# Fitting a nanobody to an FxLYD domain-containing protein

The surface that the nanobody covered was made almost entirely of β-strands, with aromatic and aliphatic side chains lying among polar and charged ones. It belonged to an FxLYD domain-containing protein from Nitrosotalea, of which the sequence here may be a single domain. All structures and binding outcomes below were computed, and none was measured in an experiment.

Target sequence: MPTFSFSNMTCTEGVGNVLLTGQFNNNDTFYSVIFLKMLIQDKNGNDLATGYGNISDIKPHESKIFHAITRFSGSFSSCTVQVDNVIPK

Starting nanobody: QVQLQESGGGLVQAGGSLRLSCAASGIISSIEYMAWYRQTPGKQRERIAIIASNGITNYVDSVKGRFTISRDDAKNTMYLQMNSLIPEDTAVYYCNLQGWAGSDFGFFWGRGTQVTVSS

This is the structural model for those sequences.
């Protein structure tokens, strides 16, 4: 079982930005903050932009909706998210 | 629409202190985080300090122990207290806010304020 997992992720284009919305699942201890790094890529896997988000006060076995956003205009194929840093209790 | 205005930059001798302010105006529904970035000519902006919605902070190693980010919710203002300044801290400092402006999630930048540290 992974310490952290992501589900129900959607990347949508706005005016001059890309918004990632998703669900973060904590399978570990309490964390005061989970800092997230978002990356969007084209169909060839080239990095197009980097974005950021965070989750606060997440309990063991809790799931929370999160948002991350980056400045970008144009076509993209995928977006991913990873844990950048964590601040425990 | 949300606007950010930095102030408090200027020229300071090495070892000195400055306090930067970032005042937010416009309709802000909620703030998910605020941050300070800095940029030197020819380099990418570097995120140096973050304050999350619950008040927890994080810093890059180069400023840890010298810089303190804080916020005053009554004034809708974020601060960066910069102590023990060194010439390497010379940069344009930008504030950044991510959050909800009405029904839209976005992020917003200030125009920047110059900090120059002389030896």
């Amino acid at each position: 079982m992974p310490t952290f997992s992501f589900s129900n992720m959607t990347c949508t284009e706005g005016v001059g930005n890309v918004l990632l919305t998703g669900q973060f699942n904590n399978n570990d201890t309490f964390y005061s903050v989970i800092f997230l790094k978002m990356l969007i890529q084209d169909k060839n896997g080239n990095d197009l932009a980097t974005g950021y988000g965070n989750i606060s006060d997440i309990k063991p076995h809790e799931s929370k909706i999160f948002h991350a956003i980056t400045r970008f205009s144009g076509s993209f194929s995928s977006c991913t998210v990873q844990v950048d840093n964590v601040i425990p209790k | 629409q949300v606007q950010l205005q930095e102030s408090g930059g200027g020229l300071v001798q090495a070892g000195g202190s400055l306090r930067l302010s970032c005042a937010a105006s416009g309709i802000i529904s909620s703030i998910e985080y605020m941050a300070w970035y800095r940029q030197t000519p020819g380099k990418q902006r570097e995120r140096i300090a973050i304050i999350a919605s619950n008040g927890i902070t994080n810093y890059v190693d180069s400023v840890k122990g010298r810089f303190t980010i804080s916020r005053d919710d009554a004034k809708n203002t974020m601060y960066l207290q910069m102590n023990s300044l060194i010439p390497e801290d010379t940069a344009v400092y930008y504030c950044n806010l991510q959050g909800w402006a009405g029904s839209d999630f976005g992020f917003f930048w200030g125009r920047g304020t110059q900090v120059t540290v002389s030896s």

Each variant was built on the template, meaning the best design up to that point, and compared with it. Numbering runs sequentially along each chain and follows no antibody scheme. Residues belong to the binder unless marked as the target's.

1. Y33F, in CDR1, left predicted affinity about level, so the starting design remained the template. The mutation removed a hydroxyl and kept the aromatic ring. Neither design could be placed reliably on the target, which left no contacts to compare.

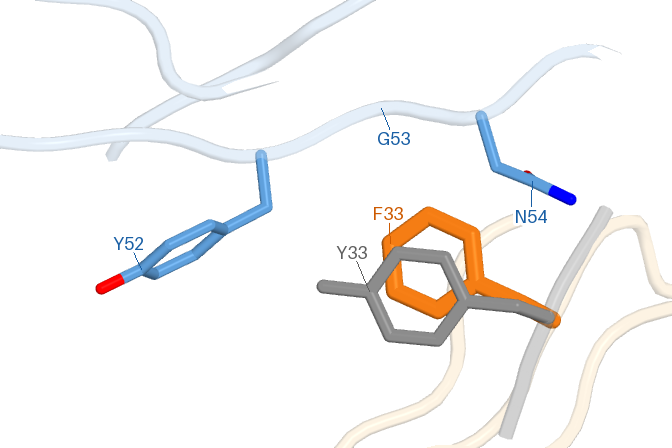
Y33F is shown near target Y52, G53 and N54, with the old side chain gray, the new one orange and the target's residues blue. Throughout, dashed lines are the polar contacts of just the one model drawn; the discussion ignores those that don't recur across predictions.

2. T57S, in CDR2, ranked better and became the template. Serine keeps the hydroxyl of threonine but lacks its methyl group. The nanobody now settled into a defined pose, yet S57 made no consistent contact with the target, so its contacts did not explain the gain.

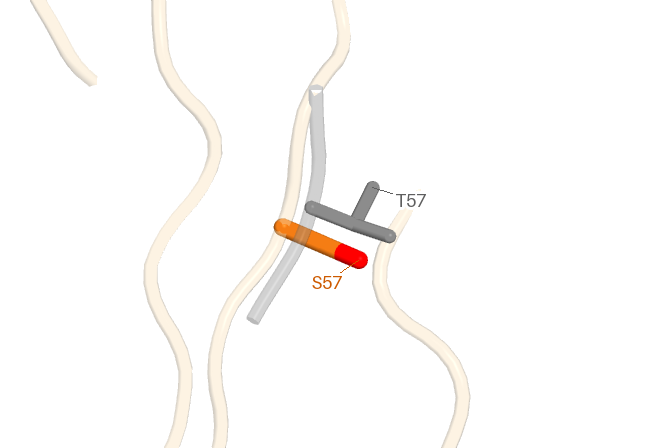
T57S is shown with no target residue close enough to draw.

3. I56A, in CDR2, was predicted to impair binding and was set aside. I56 had rested against target V33 and I87, a hydrophobic patch well suited to a branched side chain. With alanine the pose became uncertain, perhaps because this template depended on that packing.

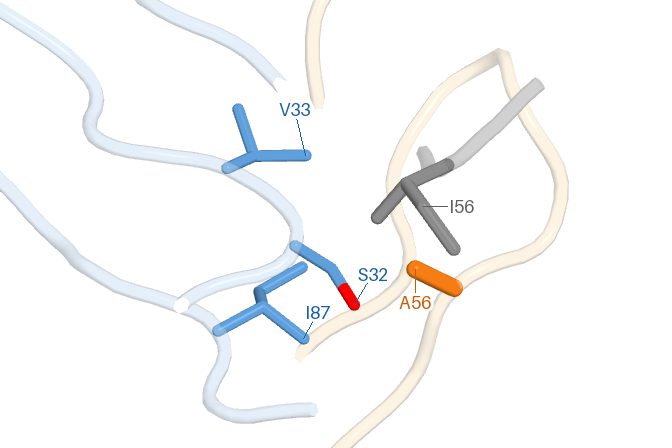
I56A is shown beside target S32, V33 and I87.

4. With F105I, in CDR3, predicted affinity fell. The template's phenylalanine lay against target L19, H67 and I69, whereas the variant had no dependable placement. Isoleucine is also hydrophobic, which suggested that the reach or flat shape of the ring mattered.

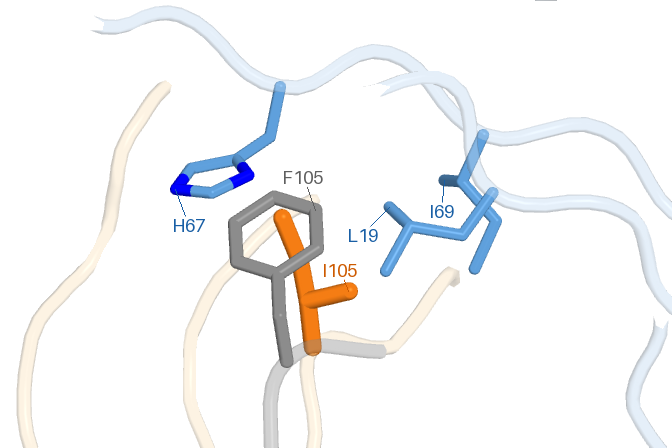
F105I is shown with target L19, H67 and I69.

5. F105P/F107P, both in CDR3, ranked about the same, and the template stayed. F105 had covered target L19, H67 and I69, and F107 target I69 and R71. The variant bound in a different modelled pose, with P105 against target T50 and Y52 and P107 grazing target Y52. The tie therefore did not show that proline could do the same job as the rings.

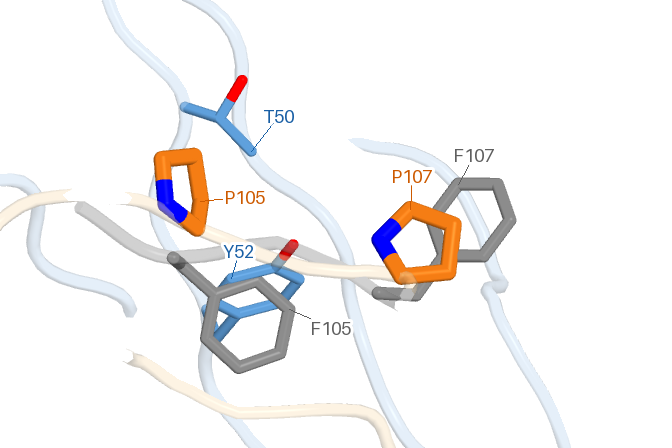
F105P/F107P is shown near target T50 and Y52, with the old binder laid onto the new pose.

6. I50R/F107M, in CDR2 and CDR3, underperformed badly in silico. I50 had packed against target F35, and F107 against target I69 and R71, but the variant found no clear pose. A charge at a hydrophobic contact or the loss of the ring could each have been responsible.

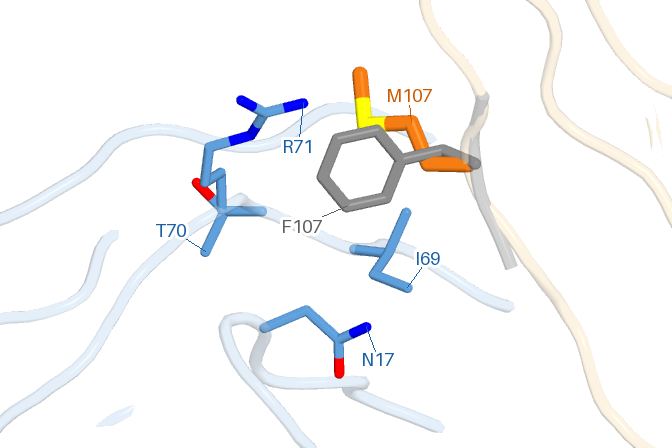
F107M is overlaid on the earlier pose, beside target N17, I69, T70 and R71.

7. E32Q/Q98Y, in CDR1 and CDR3, was inferior by the score. E32 had only brushed target N54 and H67, while Q98 hydrogen-bonded to the backbone of target Y52 and leaned on target I69. The variant could not be placed with confidence. A bulky tyrosine may have broken that backbone bond, although neither mutation was tested alone.

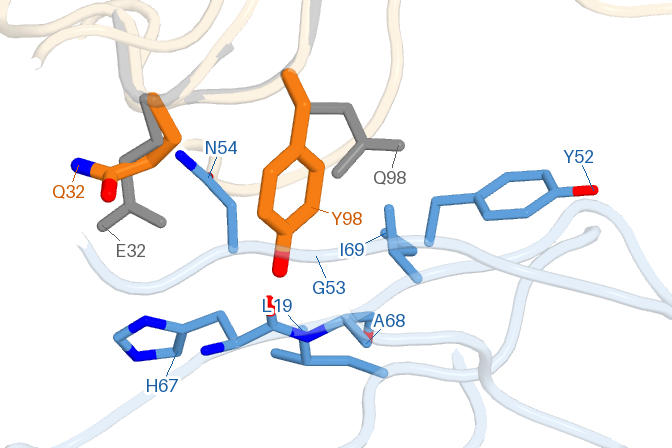
E32Q/Q98Y is overlaid on the earlier pose, near target Y52, N54, H67 and I69.

8. N54E, in CDR2, sent predicted affinity sharply down. The asparagine had hydrogen-bonded to target D57 and the backbone of target S32, while touching target S56. Glutamate is longer, lacks the amide's hydrogen-bond donor and would bring negative charge toward target D57. Any of these could explain why no reliable pose remained.

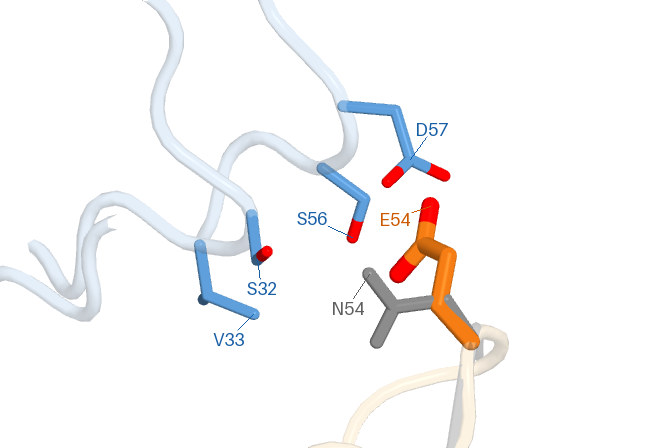
N54E is overlaid on the earlier pose, with target S32, V33, S56 and D57.

9. N58A/F105L, in CDR2 and CDR3, ranked worse. It trimmed a side chain that had met target F35 and removed the ring from target L19, H67 and I69, leaving the placement uncertain. The result echoed variant 4, but N58A may have shared the blame.

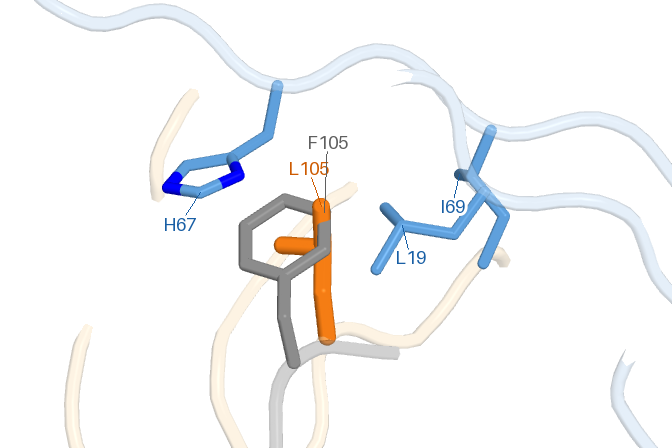
F105L is shown against target L19, H67 and I69.

10. F105P on its own was predicted to impair binding. Proline gave up the aromatic packing on target L19, H67 and I69 and probably constrained the loop, and no clear pose emerged. The tie in variant 5 thus seemed to depend on the second proline and the alternative pose.

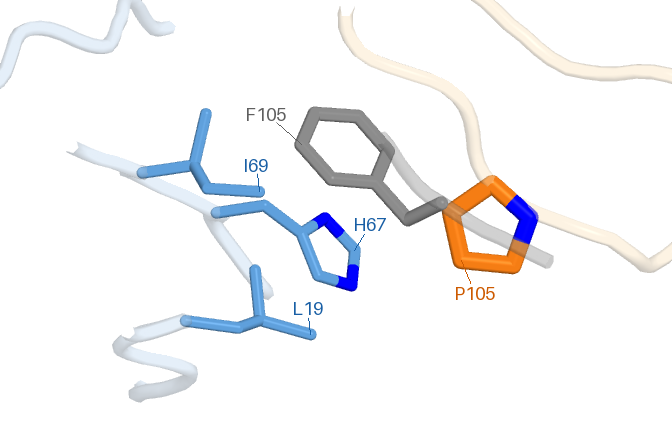
F105P is overlaid on the earlier pose, next to target L19, H67 and I69.

11. Y33Q/I56A, in CDR1 and CDR2, outperformed the template in silico and replaced it. Y33 had packed against target Y52, whereas Q33 hydrogen-bonded to target N54. A56 still touched target V33 but no longer reached target I87, and binder A52 lost its contact with target V33. New hydrogen bonds joined the E32 backbone to target N54, E32 to target H67, and binder N54 to target S32. Since I56A alone had ranked worse, Y33Q probably drove the gain, at least alongside alanine, perhaps by enabling this polar network.

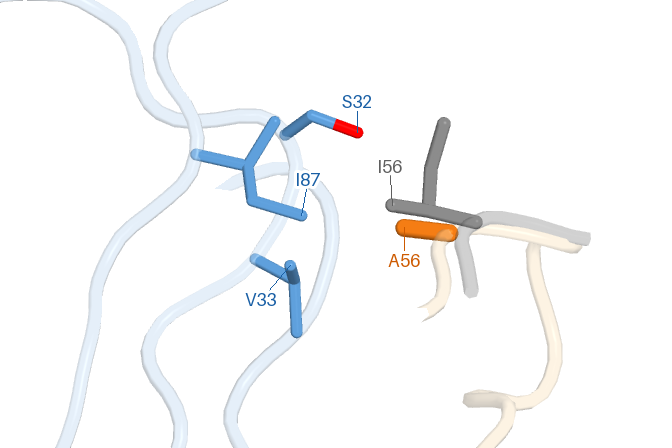
I56A is shown with target S32, V33 and I87.

12. S57P/F105E, in CDR2 and CDR3, was far inferior by the score. S57 had only skimmed target F35 and I87, while F105 still lay on target L19, H67 and I69. The variant had no trustworthy pose. A carboxylate would suit that largely hydrophobic patch poorly, though proline might also have distorted CDR2.

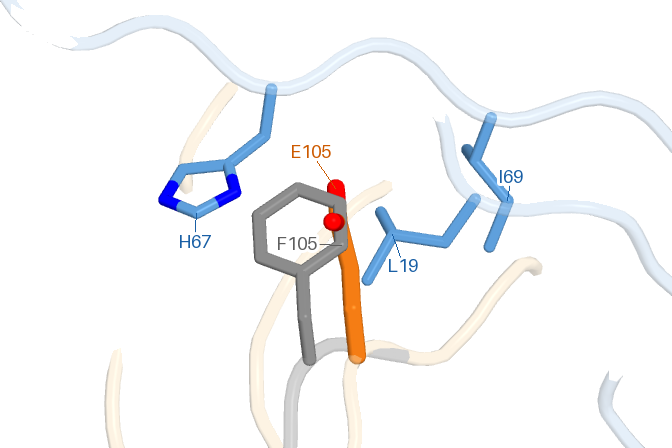
F105E is shown beside target L19, H67 and I69.

13. With I50Q/N58F, both in CDR2, predicted affinity rose greatly, and this variant became the template. Q50 kept the contact that isoleucine had made with target F35. F58 packed against target F35 and N85, giving up the hydrogen bond from N58 to target N85. Aromatic packing on target F35 was a plausible source of the gain, but the two mutations were never separated.

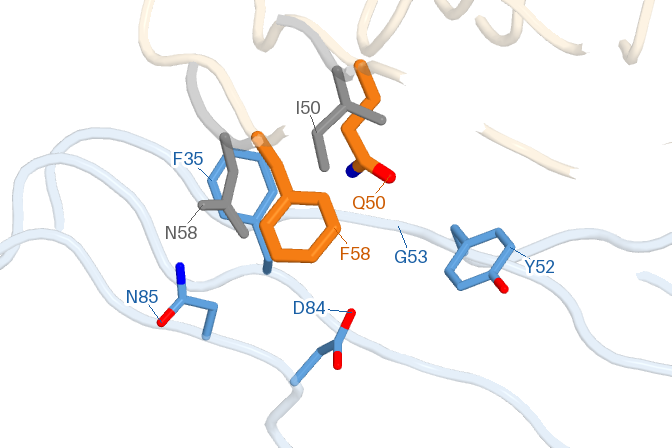
I50Q/N58F is shown with target F35, Y52, D84 and N85.

14. S103G/G106F, both in CDR3, underperformed in silico. Neither position held a lasting contact with the target before or after mutation, so the contacts offered no explanation. Moving a glycine may have changed the shapes available to the loop.

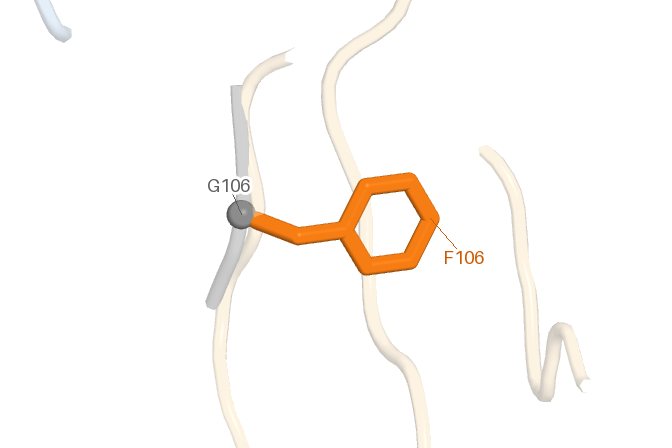
G106F is shown without target residues, as none lay close enough.

15. G106F alone ranked far worse. The new ring found no steady partner on the target. Glycine permits backbone angles that are difficult for other residues, and CDR3 may have needed that freedom. The smaller loss in variant 14 suggested that S103G had partly compensated.

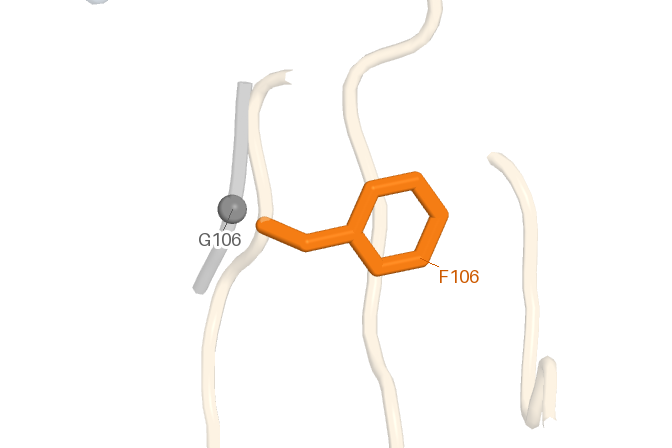
G106F is shown with no target residue in drawing range.

16. G99W/F107P, both in CDR3, was predicted to impair binding severely. F107 had spanned target I69, T70 and R71, but P107 only grazed target R71, and position 99 engaged the target in neither design. The pose shifted, breaking the hydrogen bonds from E32 to target H67 and from Q33 to target N54, along with the packing of R47 on target Y52. New contacts from Q33 and A52 to target F35, and a hydrogen bond from Q50 to target N85, evidently did not compensate.

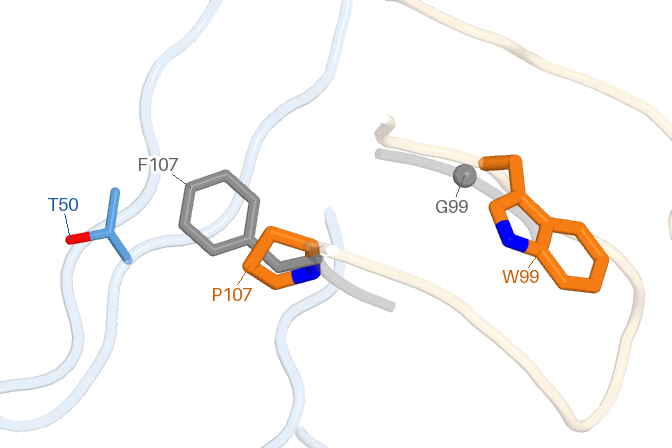
G99W/F107P is shown near target T50, with the old binder laid onto the new pose.

17. For S57R/F58V, both in CDR2, predicted affinity fell steeply. Arginine, like serine, hardly reached target F35 and I87. V58 kept target F35 but lost target N85, and binder N54 lost its hydrogen bond to target D57, although A52 gained contact with target F35. This fitted a need for a broad ring at position 58, without excluding harm from the arginine.

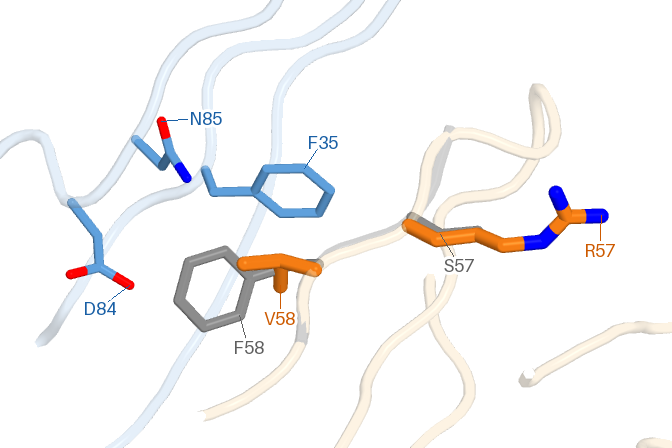
S57R/F58V is shown beside target F35, D84 and N85.

18. G99W by itself was much inferior by the score. Like the glycine, W99 made no stable target contact, so its effect appeared to be indirect. F105 exchanged target H67 for target N17, and the hydrogen bonds from E32 to target H67 and from binder N54 to target S32 disappeared. The bulky indole probably displaced neighbouring parts of the binder.

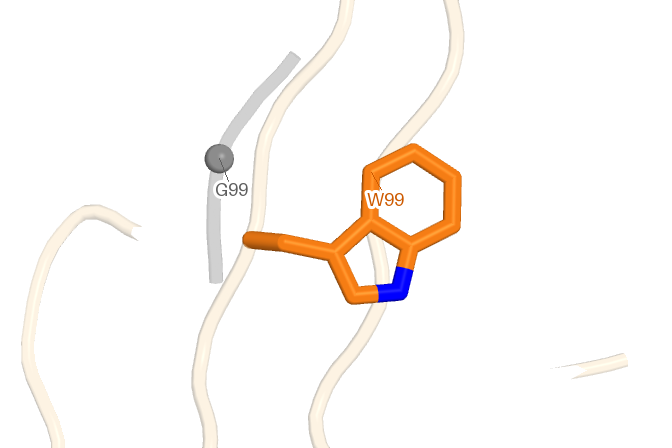
G99W is shown with no target residue near enough to include.

The best design was variant 13, which carried Y33Q/I50Q/I56A/T57S/N58F. It ranked far better than the start, and its interface was predicted with moderate confidence.

Final nanobody: QVQLQESGGGLVQAGGSLRLSCAASGIISSIEQMAWYRQTPGKQRERIAQIASNGASFYVDSVKGRFTISRDDAKNTMYLQMNSLIPEDTAVYYCNLQGWAGSDFGFFWGRGTQVTVSS

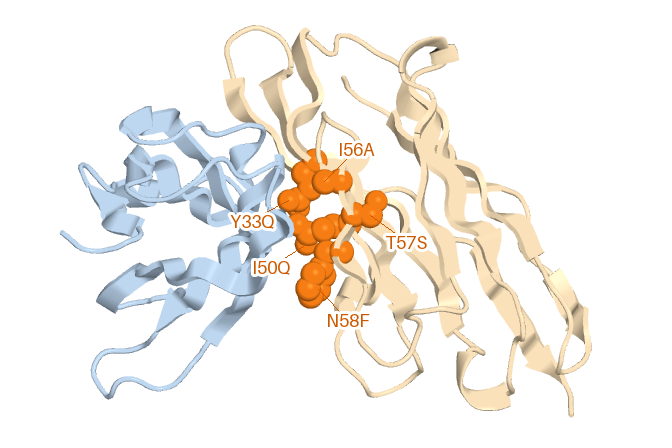
The whole final complex is shown with the target pale blue, the binder pale orange and the side chains that differ from the start as orange spheres.

On this target, the predictions favored aromatic side chains over two patches. In CDR3, F105 covered target L19, H67 and I69, with F107 on target I69, T70 and R71 and W100 on target H67. In CDR2, F58 and the neutral Q50 together covered target F35.

Around these patches, the favored residues were hydrogen-bonding ones: E32 and Q33 toward target H67 and N54, binder N54 toward target S32 and D57, and Q98 toward the backbone of target Y52. A small residue at position 56 was favored only in company with Q33, and serine was preferred to threonine at 57. In the framework, R47 formed a modelled salt bridge with target D84, while R45 sat near the like charge of target R71, but neither was varied.

The predictions argued against replacing the F105 ring, putting an acid at position 54 near target D57, and crowding G99 or G106 with a large aromatic side chain, even though neither glycine steadily touched the target.